# Mutating a minibinder against an Lrp/AsnC family regulator

The target was an Lrp/AsnC family transcriptional regulator from Sphingomonadales.

Target sequence: MLARSVPLSASAVTRRVRRLRSEGFIAADVAMLAPKLTARRLRALVRVQVHEHAEERGIAALRASLAAEDAVQMILDVAGADDLAVLVCVRDMADYNALAERLFQNEPAVRRYETSFIKRVHKQVRW

Starting minibinder: SHEARGQLRDRDGNVLWELPPVDPNDLQVYVDEDEILLDLPASELRFIIDWGDDEVVVRDGDTLEEIARYPSEDGSDDFVNPHTNDNR

In silico complex, binder last:
């Protein structure tokens, strides 16, 4: 049940249930907690720096690879120390690691990347 | 990747707290609203980062005991996982 739907220790699952009950969200142990645990989403903002000597053709190929990925939601050319900002949404960390390995770690144009895991979206509008 | 350790940083980018020096590929991240669970199964380590109204707290993920506490402006602190590709 709760422990079977996520790879968490029994104590971590117990803590989450206790917290939700103390905050008045649980009158009984119900399915609403289980869908939250089983319908996992991991959203991340990845800032990417390309090598100074990266060729334009290699950078364009990187953007094309990113654009082809269903998990990639936005690709932005940015000013400053980084060159790209990439918004990704995957199910869990294993999916993220596989994606990042394929798109960034094994990509010759990428010098470094830095991942910020998104906790909450406060506002999202079309621009 | 030779310097990739997940870090809790304040709004100015200062490192408040850092994962111990363990295999970065062992890291599993679970996010739930104002809480991040950091699981390192090969190292048998677990941490929880818990954001409140004006503080962020790091806890042992098994015992829930507080490890560290920092002032925070309503979630402005961030958990970041940096990675540098080995050269070329």
């Amino acid at each position: 049940m709760l422990a079977r739907s996520v790879p968490l220790s029994a104590s971590a699952v117990t803590r989450r249930v206790r917290r939700l009950r103390s905050e008045g969200f649980i009158a009984a142990d119900v399915a609403m907690l289980a869908p939250k645990l089983t319908a996992r989403r991991l959203r991340a903002l990845v800032r990417v720096q390309v090598h100074e000597h990266a060729e334009e053709r290699g950078i364009a190929a990187l953007r094309a690879s990113l654009a082809a990925e269903d998990a990639v939601q936005m690709i932005l050319d940015v000013a400053g120390a980084d060159d790209l900002a990439v918004l990704v949404c995957v199910r869990d960390m294993a999916d993220y690691n596989a994606l990042a390995e394929r798109l960034f770690q094994n990509e010759p144009a990428v010098r470094r990347y830095e991942t910020s895991f998104i906790k909450r979206v406060h506002k999202q509008v079309r621009w | 990747s030779h310097e990739a350790r997940g870090q809790l940083r304040d709004r100015d980018g200062n490192v408040l707290w850092e994962l111990p020096p363990v295999d970065p590929n062992d890291l599993q991240v679970y996010v739930d609203e104002d809480e991040i669970l950091l699981d390192l199964p090969a190292s048998e380590l677990r941490f929880i980062i818990d954001w409140g109204d004006d503080e962020v707290v790091v806890r042992d993920g098994d015992t829930l005991e507080e490890i560290a506490r920092y002032p925070s402006e309503d979630g402005s602190d961030d958990f970041v996982n940096p990675h540098t590709n080995d050269n070329r």

All structures were predicted, and each effect on binding was inferred from the modelled interface rather than measured.

## The basic flank and the interface rim

The binder mutations E33F/N81L/T84I were disfavored by the calculation. Originally, loop residue E33 grazed target K119, while on the binder's last strand N81 made a backbone hydrogen bond with target T115 and T84 lay against target R112. The more hydrophobic design could not be placed reliably on the target, and no single mutation could be blamed. The starting sequence remained the working design.

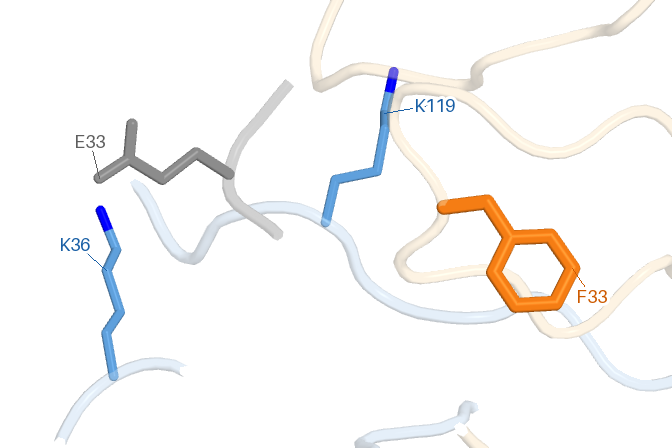
E33F overlaid on the earlier pose near target K36 and K119, with the old side chain gray, the new one orange and target residues blue. Here and below, any dashes link polar atoms that lie close in one sampled model; the text follows the consensus of the predictions, so the two can differ.

G61L weakened the modelled interaction and was dropped. This binder loop glycine had only brushed target S9, and the mutant had no dependable pose. Leucine may have been too bulky, or the loop may have needed glycine's backbone freedom.

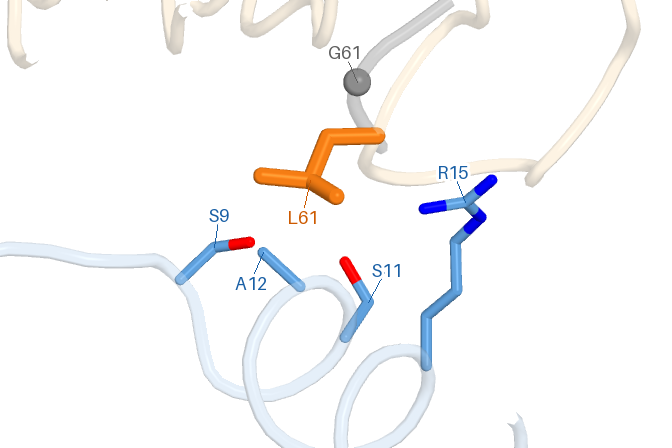
G61L overlaid on the earlier pose, with target S9, S11, A12 and R15.

R9W was expected to hurt binding and was not kept. R9, on the binder's first strand, had formed a salt bridge with target E114. Tryptophan cannot supply that positive charge, a plausible cause, although the mutant's placement was too uncertain to confirm it.

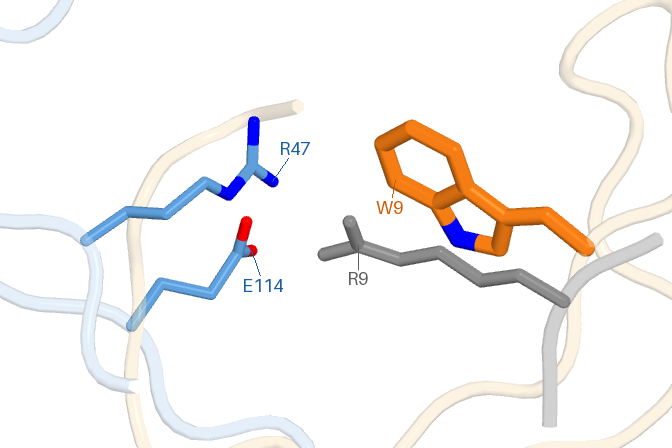
R9W superimposed on the earlier pose beside target R47 and E114.

The calculation disfavored D32F/R59E, leaving the working design unchanged. Binder strand residue D32 had paired with target R16, whereas binder R59 had no stable partner on the target. No convincing complex emerged. Losing an acid beside an arginine may have mattered, but the charge reversal could also have disturbed the binder itself.

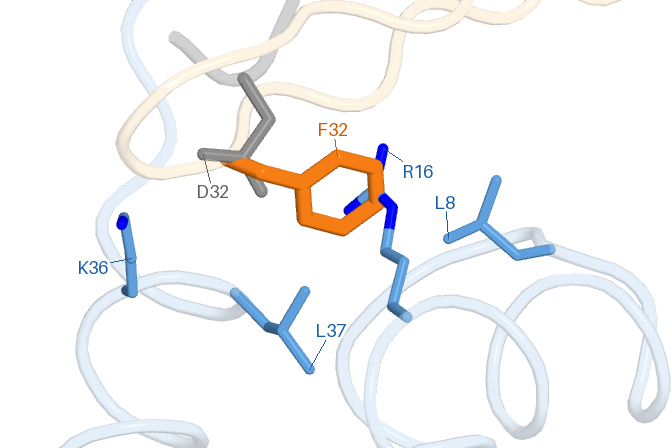
D32F overlaid on the earlier pose among target L8, R16, K36 and L37.

R88N made no appreciable difference to the modelled interaction and was not adopted. The pose moved, and the binder's final residue traded a glancing contact with target H51 for one with target P108. Neither side chain appeared to contribute much.

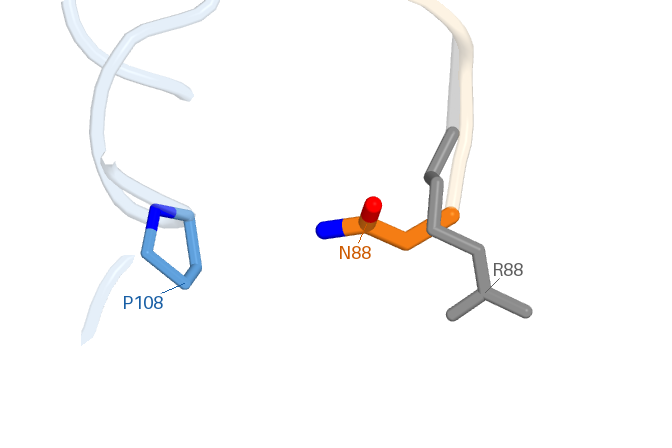
R88N with target P108.

## The paired strands and nearby loops

P82T/H83M was favored by the calculation and became the working design. On the binder's last strand, P82 had only skimmed target R112, Y113 and E114, whereas T82 rested against E114 and hydrogen-bonded to it. Binder M83 kept the backbone bond and packing with target Y113 but gave up target Q105. Binder H2 picked up Q105 through packing and a hydrogen bond to its backbone, while binder N85 stopped leaning on it. Proline lacks a backbone NH and usually suits strands poorly, so its removal may have helped, but neither mutation was tested alone.

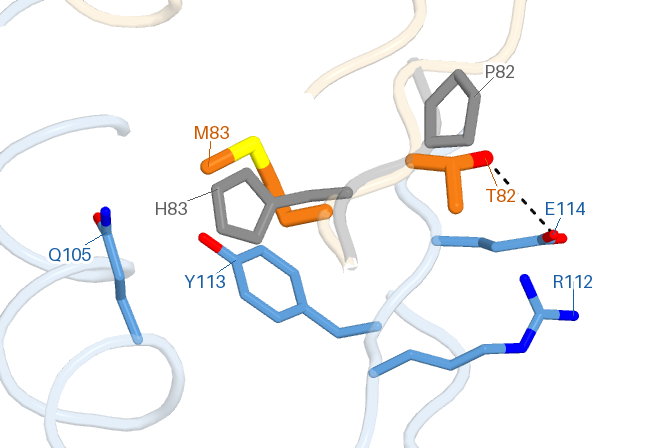
P82T/H83M with target Q105, R112, Y113 and E114.

With E33I, the modelled interaction became much weaker, and the mutation was discarded. In the working design, binder E33 now formed a salt bridge with target R120. The isoleucine version found no reliable placement, suggesting that a branched hydrocarbon was a poor substitute for an acid in a loop facing basic residues.

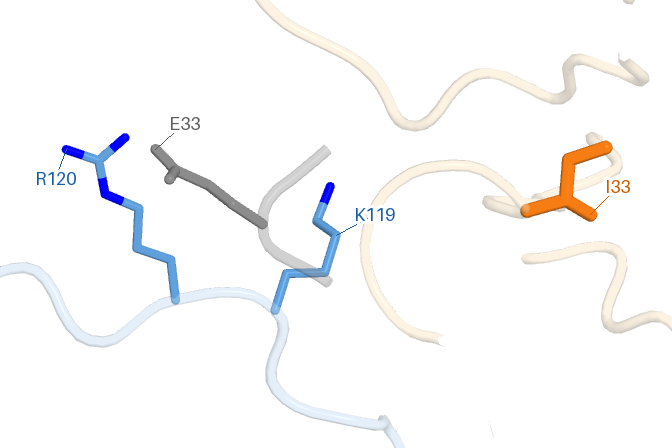
E33I laid over the earlier pose near target K119 and R120.

N25H/L64E/M83N was expected to help, and all three mutations were carried forward. Binder loop position 25 moved its light contact from target N97 to target E101, and loop position 64 had no persistent contact before or after. Binder N83 preserved the backbone bond and packing with target Y113. The binder repositioned, and its H2 lost the hydrogen bond to target Q105. These contacts did not explain the gain.

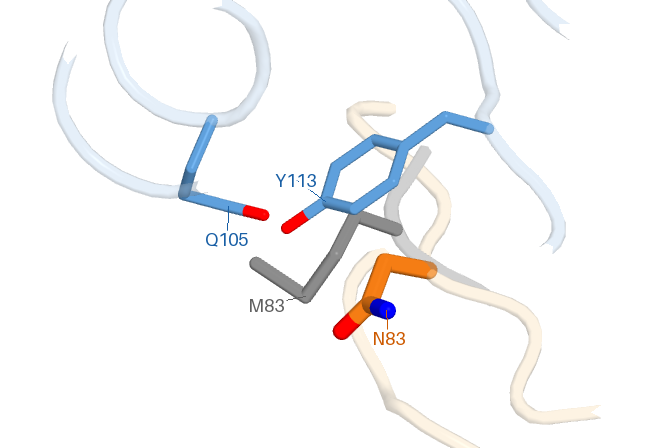
M83N with target Q105 and Y113.

N81D was strongly disfavored and was set aside. Binder N81 had bonded to target T115 through the backbone, which aspartate could in principle also do, yet the predicted complex became unreliable. Because the side chains are similar in size, the likely problem was charge: a carboxylate is costly to shield from water where two strands meet.

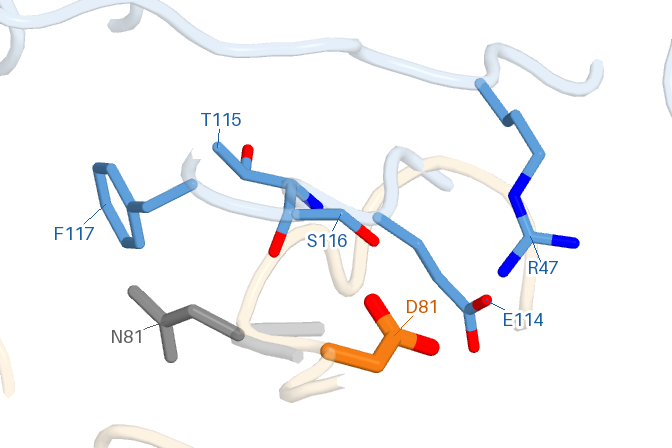
N81D overlaid on the earlier pose, with target R47, E114, T115, S116 and F117.

## Side chains facing target R111 to K119

W51L was expected to hurt badly and was not retained. The tryptophan, on a binder strand, had lain against target K119, and the leucine design had no trustworthy pose. A broad aromatic ring can support lysine's long side chain and attract its charge, which leucine probably could not match.

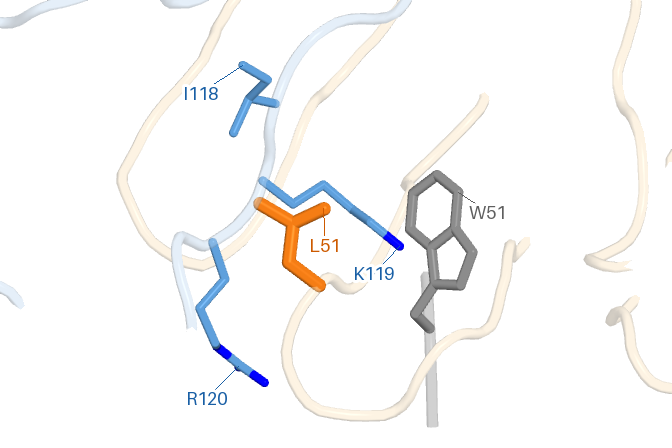
W51L superimposed on the earlier pose beside target I118, K119 and R120.

V29I/Y30I/I48M greatly weakened the modelled interaction, so the working design stood. Among these binder strand residues, V29 had nestled against target M93 and F117, Y30 had grazed target R40, and I48 had made no lasting target contact. The new contacts could not be assigned with confidence. Crowding at the hydrophobic patch or altered packing within the binder were both possible, and the mutations' effects could not be separated.

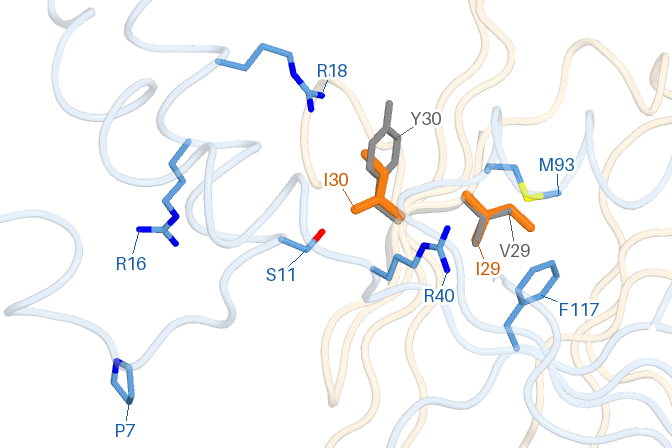
V29I/Y30I with target residues including P7, R40, M93 and F117.

The calculation heavily disfavored T84E, and it was dropped. Binder T84 had lightly touched target R111 and R112, so glutamate might have seemed complementary, but no credible pose resulted. Those faint contacts did not account for the loss. Threonine's preference for strand geometry may have mattered more than a possible charge pair.

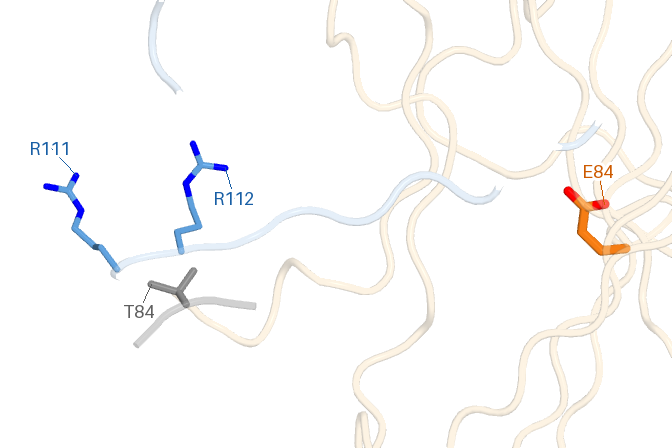
T84E overlaid on the earlier pose near target R111 and R112.

N81L on its own strengthened the modelled interaction and entered the working design. In a shifted pose, binder L81 retained the backbone bond with target T115 and added packing against target F117. A nonpolar environment would explain both this gain and the aspartate result. Leucine had also been part of the disfavored E33F/N81L/T84I design, where its companions or the earlier background may have masked a benefit.

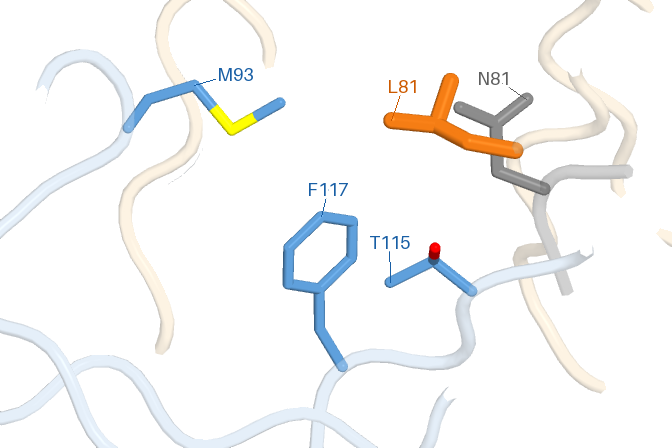
N81L with target M93, T115 and F117.

T82V was favored and was kept. Binder V82 still lay against target E114, although threonine's hydrogen bond was gone. As the pose adjusted, binder L27 gained packing with target M93, and binder R9 came near the like charge of target R112. The hydrogen bond was apparently dispensable. Valine shares threonine's strand-friendly branching, and the gain may have come from better overall seating.

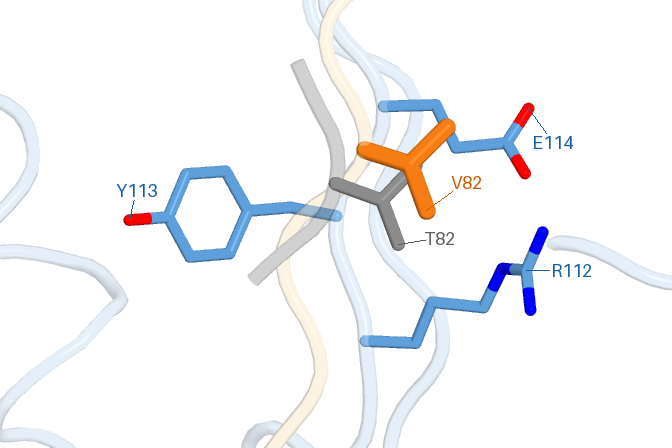
T82V with target R112, Y113 and E114.

## The outer loops and first strand

E33D left the modelled interaction essentially unchanged, so glutamate stayed. At this stage binder E33 rested on target R120 without a salt bridge. Aspartate kept that contact and added the bridge, but binder V31 lost its packing with target F117, perhaps cancelling any benefit. Either acid seemed acceptable where isoleucine had not been.

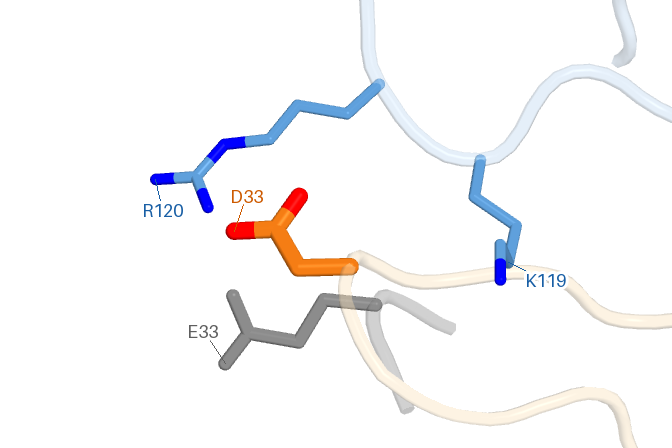
E33D with target K119 and R120.

The calculation was indifferent to E64D, which was not carried forward. Binder E64 had by now acquired a salt bridge with target R15, and the shorter aspartate maintained it, although binder V31 again lost contact with target F117. The acid's length appeared to matter little in this loop.

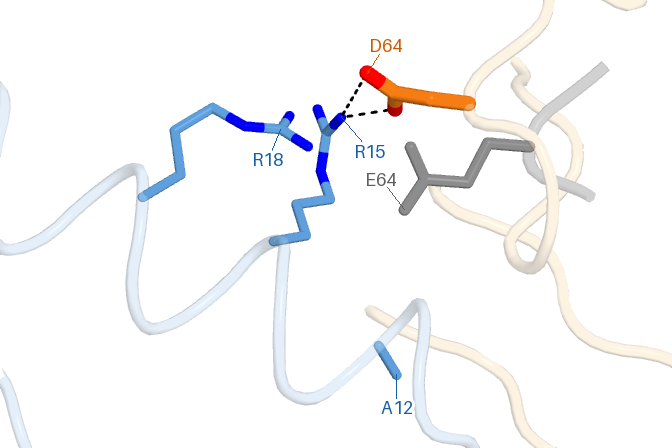
E64D with target A12, R15 and R18.

A4W was expected to help and joined the working design. Neither alanine nor tryptophan at this position on the binder's first strand touched the target consistently. The pose changed, however: binder D32 gained a salt bridge with target R40, binder R9 moved away from the like charge of target R47, and binder P24 lost a backbone hydrogen bond to target N97. The benefit was presumably indirect, and the contacts did not show how tryptophan produced it.

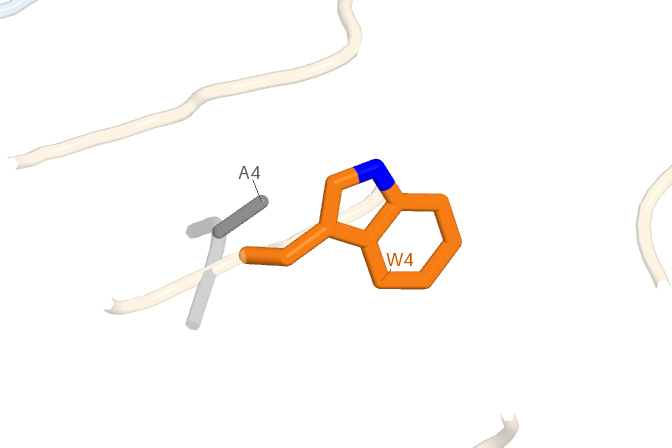
A4W, with no target residue near enough to be drawn.

## The interface as a whole

The best design carried A4W/N25H/L64E/N81L/P82V/H83N relative to the start. Its modelled interaction was far stronger than the starting design's, and its interface was predicted with confidence.

Final minibinder: SHEWRGQLRDRDGNVLWELPPVDPHDLQVYVDEDEILLDLPASELRFIIDWGDDEVVVRDGDTEEEIARYPSEDGSDDFVLVNTNDNR

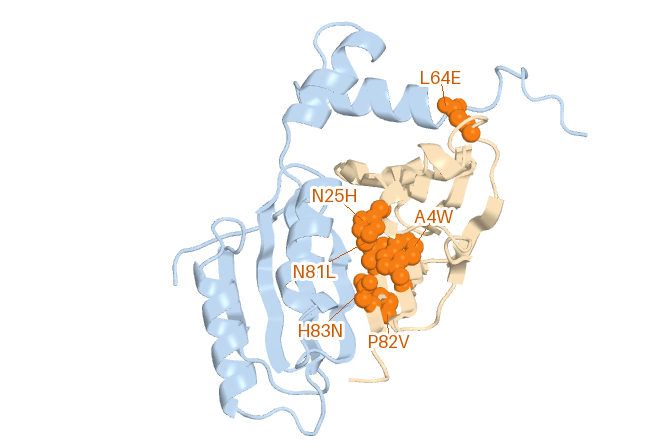
The final complex, with the target pale blue, the binder pale orange and side chains that differ from the start as orange spheres.

The predictions favored a binder that paired a strand with the target's own, through backbone bonds from binder L81, N83 and N85 to target T115, Y113 and R111, respectively. Along that binder strand they preferred leucine at 81, valine at 82 and threonine over glutamate at 84, while position 83 kept its backbone bond with several different side chains.

Beside the strand, the favored design covered target M93 and F117 with nonpolar binder residues L27, V29, V31 and L81, and set aromatic binder W51 against target K119. Complementary charges surrounded this patch: binder R9 met target E114, binder D32 met target R40, and binder E33 and D34 met target R120. Binder H2 and H25 added contacts with the target helix bearing N97, E101 and Q105.

The predictions argued against acids at binder positions 81 and 84, a hydrophobic replacement for binder R9 or E33, and leucine in place of binder W51 or G61. Overall, they favored an intact strand pairing with nonpolar packing beside it, and acidic side chains on the rim facing the target's arginines.